# Fitting a helical minibinder to a UPF0033 protein

This site poses a problem of mixed chemistry. A tryptophan and several aliphatic side chains lie between a group of basic residues and a pair of aspartates, so a binder must cover nonpolar surface while accommodating both kinds of charge. The target is a UPF0033 domain-containing protein from Alphaproteobacteria, and the binder is an 89-residue minibinder that meets it with helices 1 and 3.

Target sequence: MVVDAEGLVCPWPVLKARKALNTLAAGAVIEVIATDPASYIDIPAFCDTGGHVLLDQRRDGPRFVYRVRKGAGD

Starting binder: SNSDADMAAVIEDIKPMVKEEKGDLRRFMKKLLKNMLKAMKAAGAKVEVEIEEDEDEEKVDDKEIEKLISALPKKQQKHYKALFDLLKQ

A model of the two together, with the target as the first chain:
Amino acid sequence: MVVDAEGLVCPWPVLKARKALNTLAAGAVIEVIATDPASYIDIPAFCDTGGHVLLDQRRDGPRFVYRVRKGAGD
Amino acid sequence: SNSDADMAAVIEDIKPMVKEEKGDLRRFMKKLLKNMLKAMKAAGAKVEVEIEEDEDEEKVDDKEIEKLISALPKKQQKHYKALFDLLKQ
């Protein structure tokens, strides 16, 4: 599943990611695409807060791309 | 502006989740803010707010959340405040 958060300022990319993960089972992986540089702090903090695993965090031109695996905690 | 329209669209998209998970989202927002401020401080950003590690109370204090939001860069404060307002209602 790809979560498109381009043009959104934090915390909105995190909330879209949370909503997407709520629809998925533990162990599922999403990809989040954002453009706000603050997401480089916000998305890892979201993973820590929600018990998810940040699998990948990279920059692709003007985009930041995150891969997040849903944790088992809920 | 475009950012205001984008915010309104996201708010509409997440409203059902806010309605069903308000208490959980308030706790989540507090923890998220604390983790973000810690990460900013570790990266060399100036953080003027005390960050308490061991909060035993399950109920979230609105004044504490407001303090945490005030420590963010001004741009982020607007958006976090909008989220906080949704969770207060």
């Amino acid at each position: 599943m790809v979560v498109d958060a381009e043009g959104l300022v934090c915390p909105w990319p995190v909330l879209k990611a949370r909503k997407a993960l709520n629809t998925l089972a533990a162990g599922a992986v999403i990809e989040v695409i954002a453009t706000d540089p603050a997401s480089y702090i916000d998305i890892p903090a979201f993973c820590d807060t929600g018990g998810h695993v940040l699998l990948d965090q990279r920059r692709d031109g003007p985009r930041f791309v995150y891969r997040v695996r849903k944790g088992a905690g809920d | 502006s475009n950012s205001d329209a984008d915010m309104a669209a996201v708010i509409e998209d997440i409203k059902p989740m806010v309605k069903e998970e308000k208490g959980d989202l308030r706790r989540f927002m507090k923890k998220l803010l604390k983790n973000m401020l810690k990460a900013m401080k570790a990266a060399g950003a100036k953080v003027e707010v005390e960050i308490e590690e061991d909060e035993d109370e399950e109920k979230v204090d609105d004044k504490e959340i407001e303090k945490l939001i005030s420590a963010l860069p001004k741009k982020q404060q607007k958006h976090y405040k909008a989220l906080f307002d949704l969770l207060k209602q």

All complex structures, and the binding effects judged from them, are computed rather than measured. Each mutant is made from the best design so far, called the incumbent, and compared with it. Substitutions are always in the binder.

## Helix 3 and the middle of helix 1

Suppose Y80→M is present in helix 3. Does the design become a poorer binder?

Prediction: No, it is about as good as before, and the starting design remains the incumbent. Binder Y80 rests on target P11 and hydrogen-bonds to target D42. Methionine gives up that bond but keeps the proline contact, which binder L83 now shares. Nonpolar packing may offset the loss.

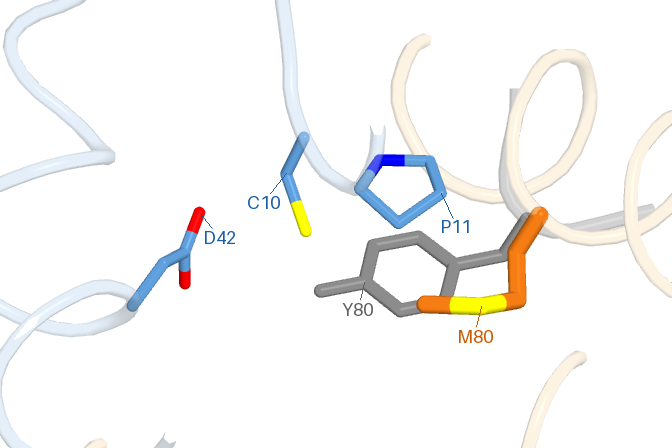
Y80→M, with the old side chain in gray, the new one in orange, and target C10, P11 and D42 in blue. These views use one predicted model apiece and draw its polar contacts as dashes; the text follows the consensus of the predictions, so the two can differ.

How does M17→L, in helix 1, fare against the target compared with the incumbent?

Prediction: It fares about equally and is not carried forward. Leucine lies against target R18 and K19, as methionine does. Both basic residues have long hydrocarbon stems, which either nonpolar side chain can apparently cover.

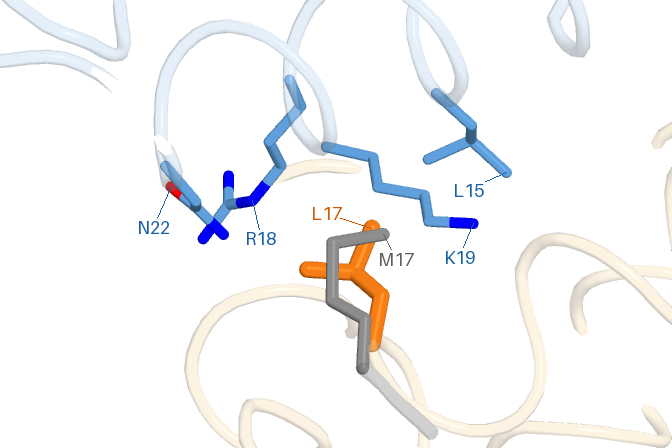
M17→L beside target L15, R18, K19 and N22.

What does E21→R, in helix 1, do to affinity for the target?

Prediction: It sharply reduces the expected affinity. Binder E21 forms a salt bridge with target R18 and a hydrogen bond with target N22, whereas the mutant cannot be placed reliably on the target. The likely cause is charge reversal, which sets one arginine opposite another. E21 stays.

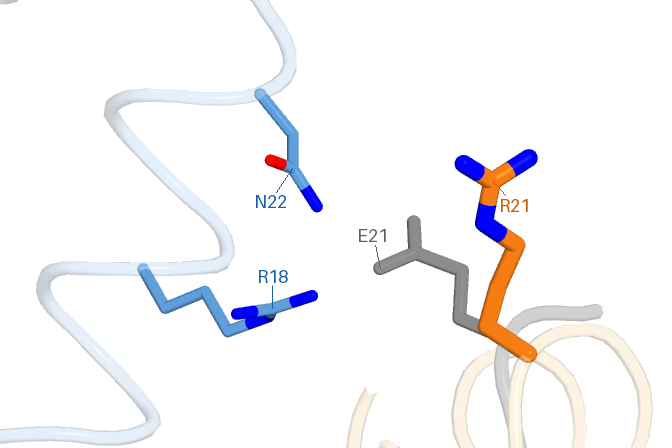
E21→R overlaid on the incumbent's pose, with target R18 and N22.

Is the mutant with L25→P in helix 1 and K75→E in helix 3 predicted to be the better binder?

Prediction: No, it is far worse, with no dependable binding arrangement. In the incumbent, binder L25 touches target R18 and binder K75 touches target V9. Proline lacks the backbone NH that a helix uses for hydrogen bonding, making it a plausible culprit, but the two effects cannot be separated. Neither substitution is kept.

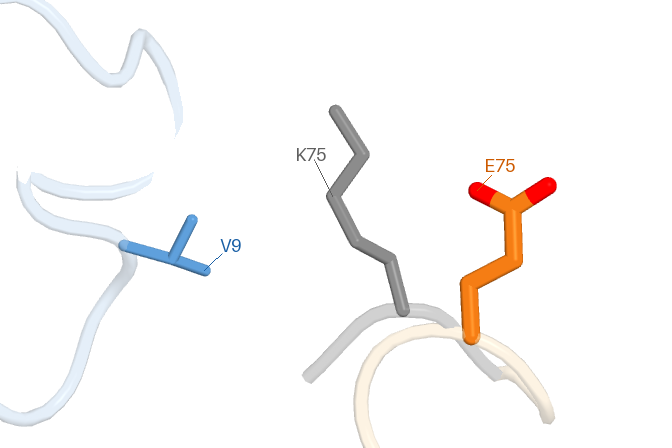
K75→E overlaid on the incumbent's pose, with target V9.

Suppose helix 3 carries Y80→F. Does binding suffer?

Prediction: No, modelled binding is about the same, and Y80 stays. Removing the hydroxyl removes the hydrogen bond to target D42, while the ring still covers target P11 and also meets C10. Together with the methionine mutant, this suggests that the bond is dispensable when the proline remains covered.

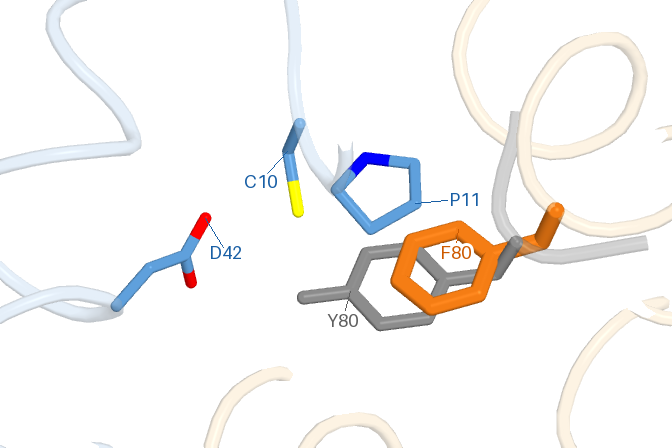
Y80→F beside target C10, P11 and D42.

How does Q76→Y, also in helix 3, compare with the incumbent?

Prediction: It fares better and becomes the incumbent. Glutamine only grazes target C10 and A38. Tyrosine settles against target V9, C10, D36 and A38 and hydrogen-bonds to D36. Its ring seems to fill underused space while its hydroxyl finds a polar partner, outweighing losses that include the hydrogen bond from binder N35 to target T49.

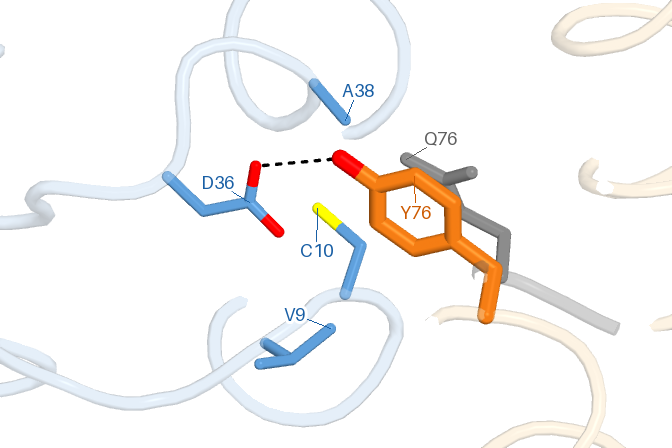
Q76→Y among target V9, C10, D36 and A38.

## Helix 1 and the target's charged residues

What does D13→E do to affinity?

Prediction: It leaves the computed affinity about where it is, so D13 stays. Either acid forms a salt bridge with target K19. The longer glutamate also reaches target K16, but that contact brings no evident benefit.

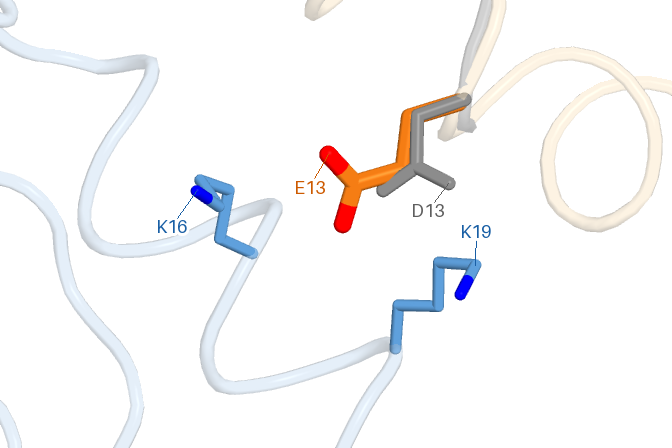
D13→E beside target K16 and K19.

Is the L25→S mutant predicted to bind better than the incumbent?

Prediction: No, far worse, and it is set aside. Binder L25 leans on target R18, while the serine mutant yields no trustworthy complex. A small polar side chain probably cannot cover the arginine's stem, and serine also supports a helix less well than leucine does.

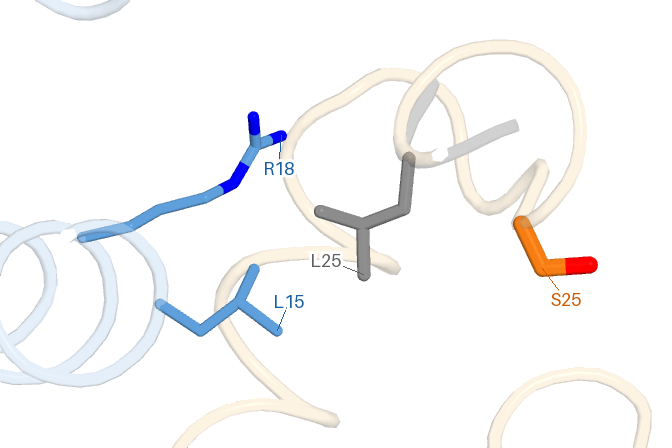
L25→S overlaid on the incumbent's pose, with target L15 and R18.

Suppose V10→Y and N35→V are present together. Is the result a poorer binder?

Prediction: Yes, a poorer one, and neither is kept. Binder V10 fits against target L8, W12 and K16. Tyrosine adds hydrogen bonds to the target backbone at W12 and K16 but loses L8. At binder position 35, either residue touches target A45. The bulky ring may suit its niche less well, although the valine at 35 could also be responsible.

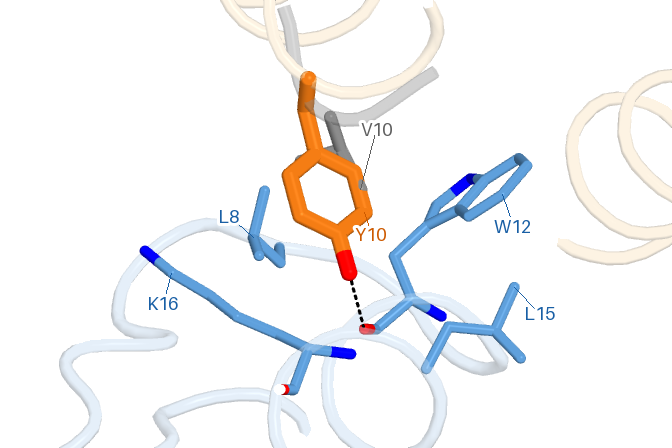
V10→Y among target L8, W12, L15 and K16.

How does L32→R fare relative to the incumbent?

Prediction: About equally, so L32 stays. Leucine lies against target D42, whereas arginine forms a salt bridge with it and touches target F46. Meanwhile, binder Y80 loses its hydrogen bond to that same aspartate. The new charge pair may simply trade one polar interaction for another.

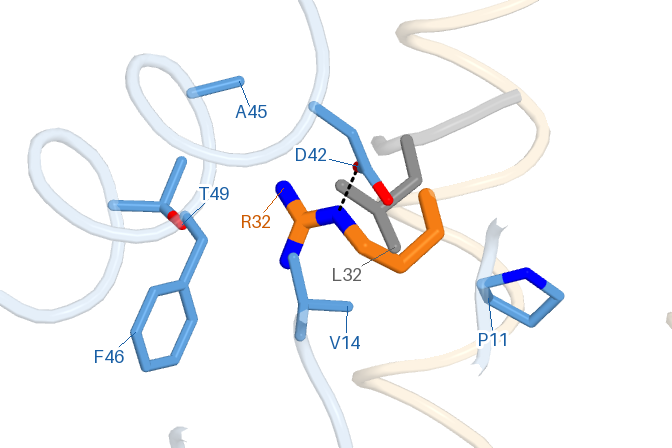
L32→R with nearby target residues, including V14, D42, A45 and F46.

What happens to affinity with L25→G?

Prediction: The expected affinity falls steeply, and no reliable bound structure emerges. Glycine removes the side chain that meets target R18 and makes the backbone more flexible. As with serine, lost packing and a less stable helix are both reasonable explanations. The incumbent is unchanged.

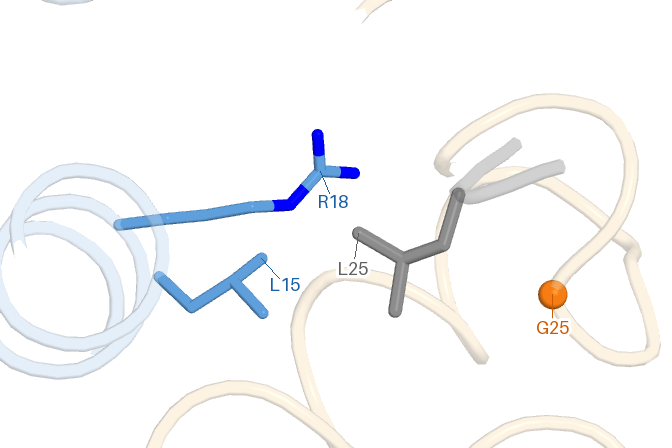
L25→G overlaid on the incumbent's pose, with target L15 and R18.

## Toward the ends of helix 1

Is the mutant combining D6→N and M36→H predicted to be the better binder?

Prediction: No, it is comparable, and neither substitution is adopted. Asparagine preserves the aspartate's contact with target L8. Binder M36 only brushes target C10, A38, I41 and D42, and histidine makes similarly faint contact with A38 and D42, so there may be little to lose here. The hydrogen bond from binder Y80 to target D42 also disappears.

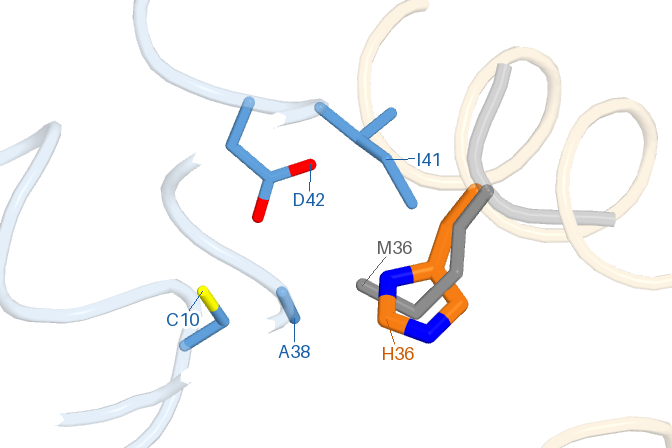
M36→H near target C10, A38, I41 and D42.

Suppose the binder carries both D6→M and L25→I. Does it become a poorer binder?

Prediction: No, a better one, and both pass into the new incumbent. Methionine keeps the aspartate's contact with target L8 and extends to G7 in the same loop. Isoleucine meets target R18 as leucine does. Broader nonpolar coverage of the loop may help, but the gain belongs to the pair because neither substitution is tested alone.

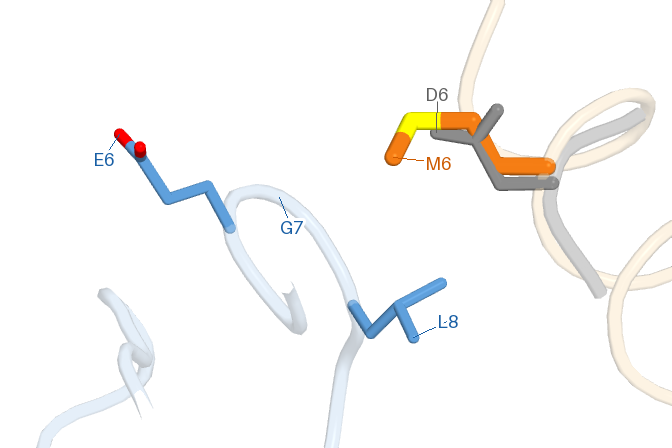
D6→M beside target E6, G7 and L8.

How does D13→E fare in an incumbent that now carries M6 and I25?

Prediction: It fares far worse, and D13 stays. The aspartate holds target K19 through a salt bridge and a backbone hydrogen bond, while the mutant has no credible placement. The contacts do not explain why a previously neutral substitution is so costly here. A result in one sequence background need not transfer to another.

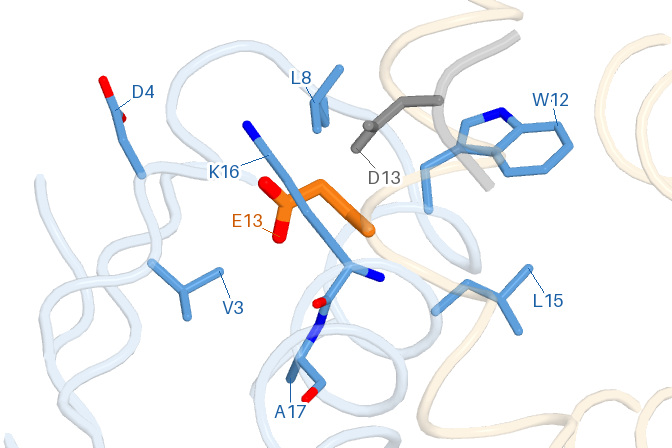
D13→E overlaid on the incumbent's pose, with target residues including L8, W12, L15 and K16.

What does N35→Q do to affinity for the target?

Prediction: It greatly reduces the modelled affinity, so N35 stays. The asparagine only skims target I41 and A45, yet lengthening it by a methylene leaves the binder without a well-defined position on the target. Such light contacts offer no clear explanation.

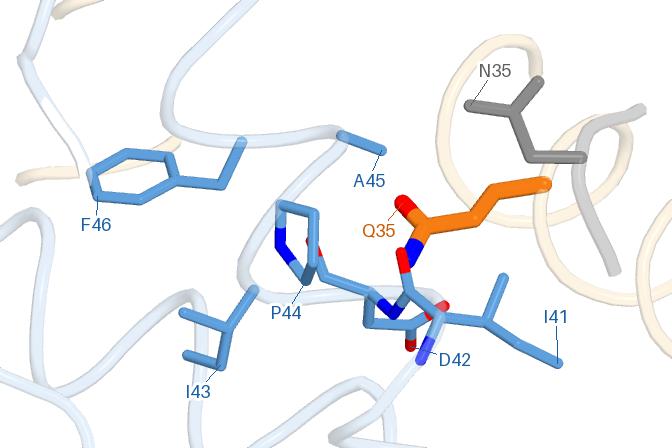
N35→Q overlaid on the incumbent's pose, with target residues I41 through F46.

## Around target L15 and R18

Is F28→M, in helix 1, predicted to give the better binder?

Prediction: Yes, and it becomes the incumbent. Phenylalanine contacts target V14, F46 and T49. Methionine keeps V14 and F46, gives up T49, and reaches target L15 and R18. Nearby, binder I25 gains target L15 and binder L32 gains target V14, while binder I14 exchanges target W12 for K19. A flexible chain probably follows this surface more closely than a rigid ring.

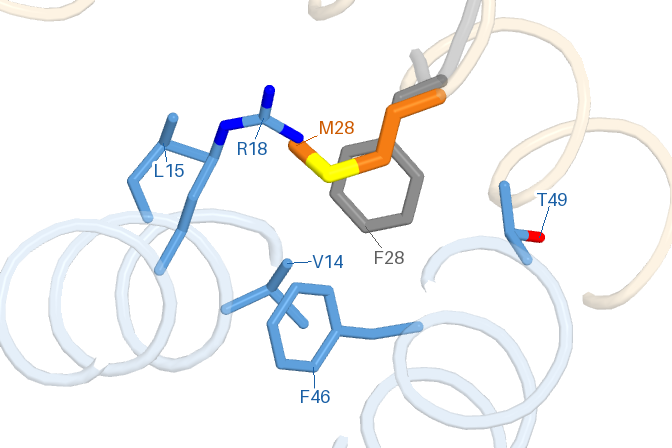
F28→M among target V14, L15, R18, F46 and T49.

Suppose M17→Y is present in helix 1. Is binding poorer?

Prediction: Yes, computed binding is poorer, and M17 stays. Methionine spans target L15, R18 and K19. Tyrosine keeps the basic pair, hydrogen-bonds to R18 and reaches target N22, but loses L15. Binder D13 and I14 also lose their packing against target K19. Since leucine is tolerated here in the starting design, the ring's bulk may be what unsettles the fit.

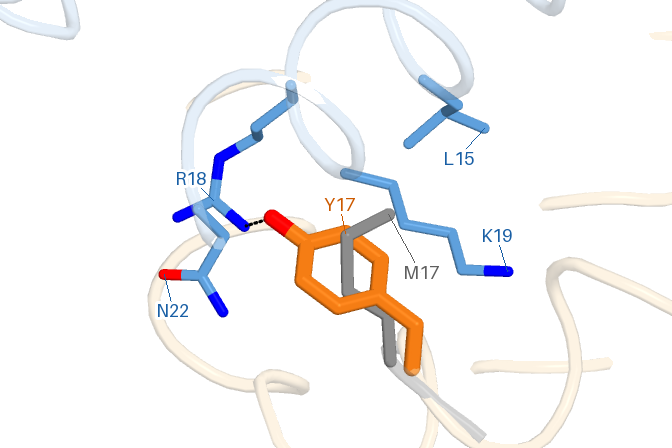
M17→Y beside target L15, R18, K19 and N22.

## The whole interface

The best design carries D6→M, L25→I, F28→M and Q76→Y. It is predicted to bind far better than the start, and its interface is modelled with confidence.

Final binder: SNSDAMMAAVIEDIKPMVKEEKGDIRRMMKKLLKNMLKAMKAAGAKVEVEIEEDEDEEKVDDKEIEKLISALPKKYQKHYKALFDLLKQ

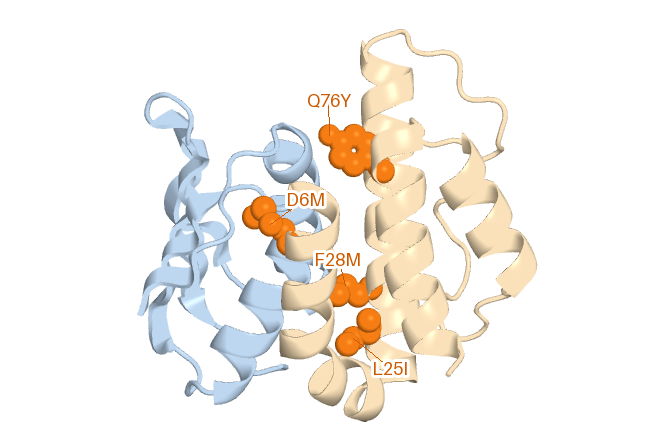
The final complex, with the target in pale blue, the binder in pale orange and the side chains that differ from the start as orange spheres.

The predictions favor a nonpolar stripe along helix 1, with acidic partners for the target's basic residues. Binder M6 and V10 cover target L8, while binder M17, I25 and M28 gather around target L15 and R18. Position 25 appears to need a substantial aliphatic side chain, either leucine or isoleucine. Position 28 does better with methionine than phenylalanine, and position 17 accepts methionine or leucine. Binder D13 and E21 are worth preserving opposite target K19 and R18.

On helix 3, the predictions favor tyrosine at 76, where it combines packing with a hydrogen bond to target D36. In the starting design, position 80 covers target P11 about equally well with tyrosine, phenylalanine or methionine. Binder M7, I11, H79, A82 and L83 surround target W12, although no mutant tests their preferences.

The predictions argue against arginine at 21, serine or glycine at 25, tyrosine at 17, and, less certainly, proline at 25 and tyrosine at 10. Even a conservative lengthening at 13 or 35 carries risk. An added hydrogen bond or salt bridge is not enough by itself: the favored designs extend close packing while keeping the existing charge pairs.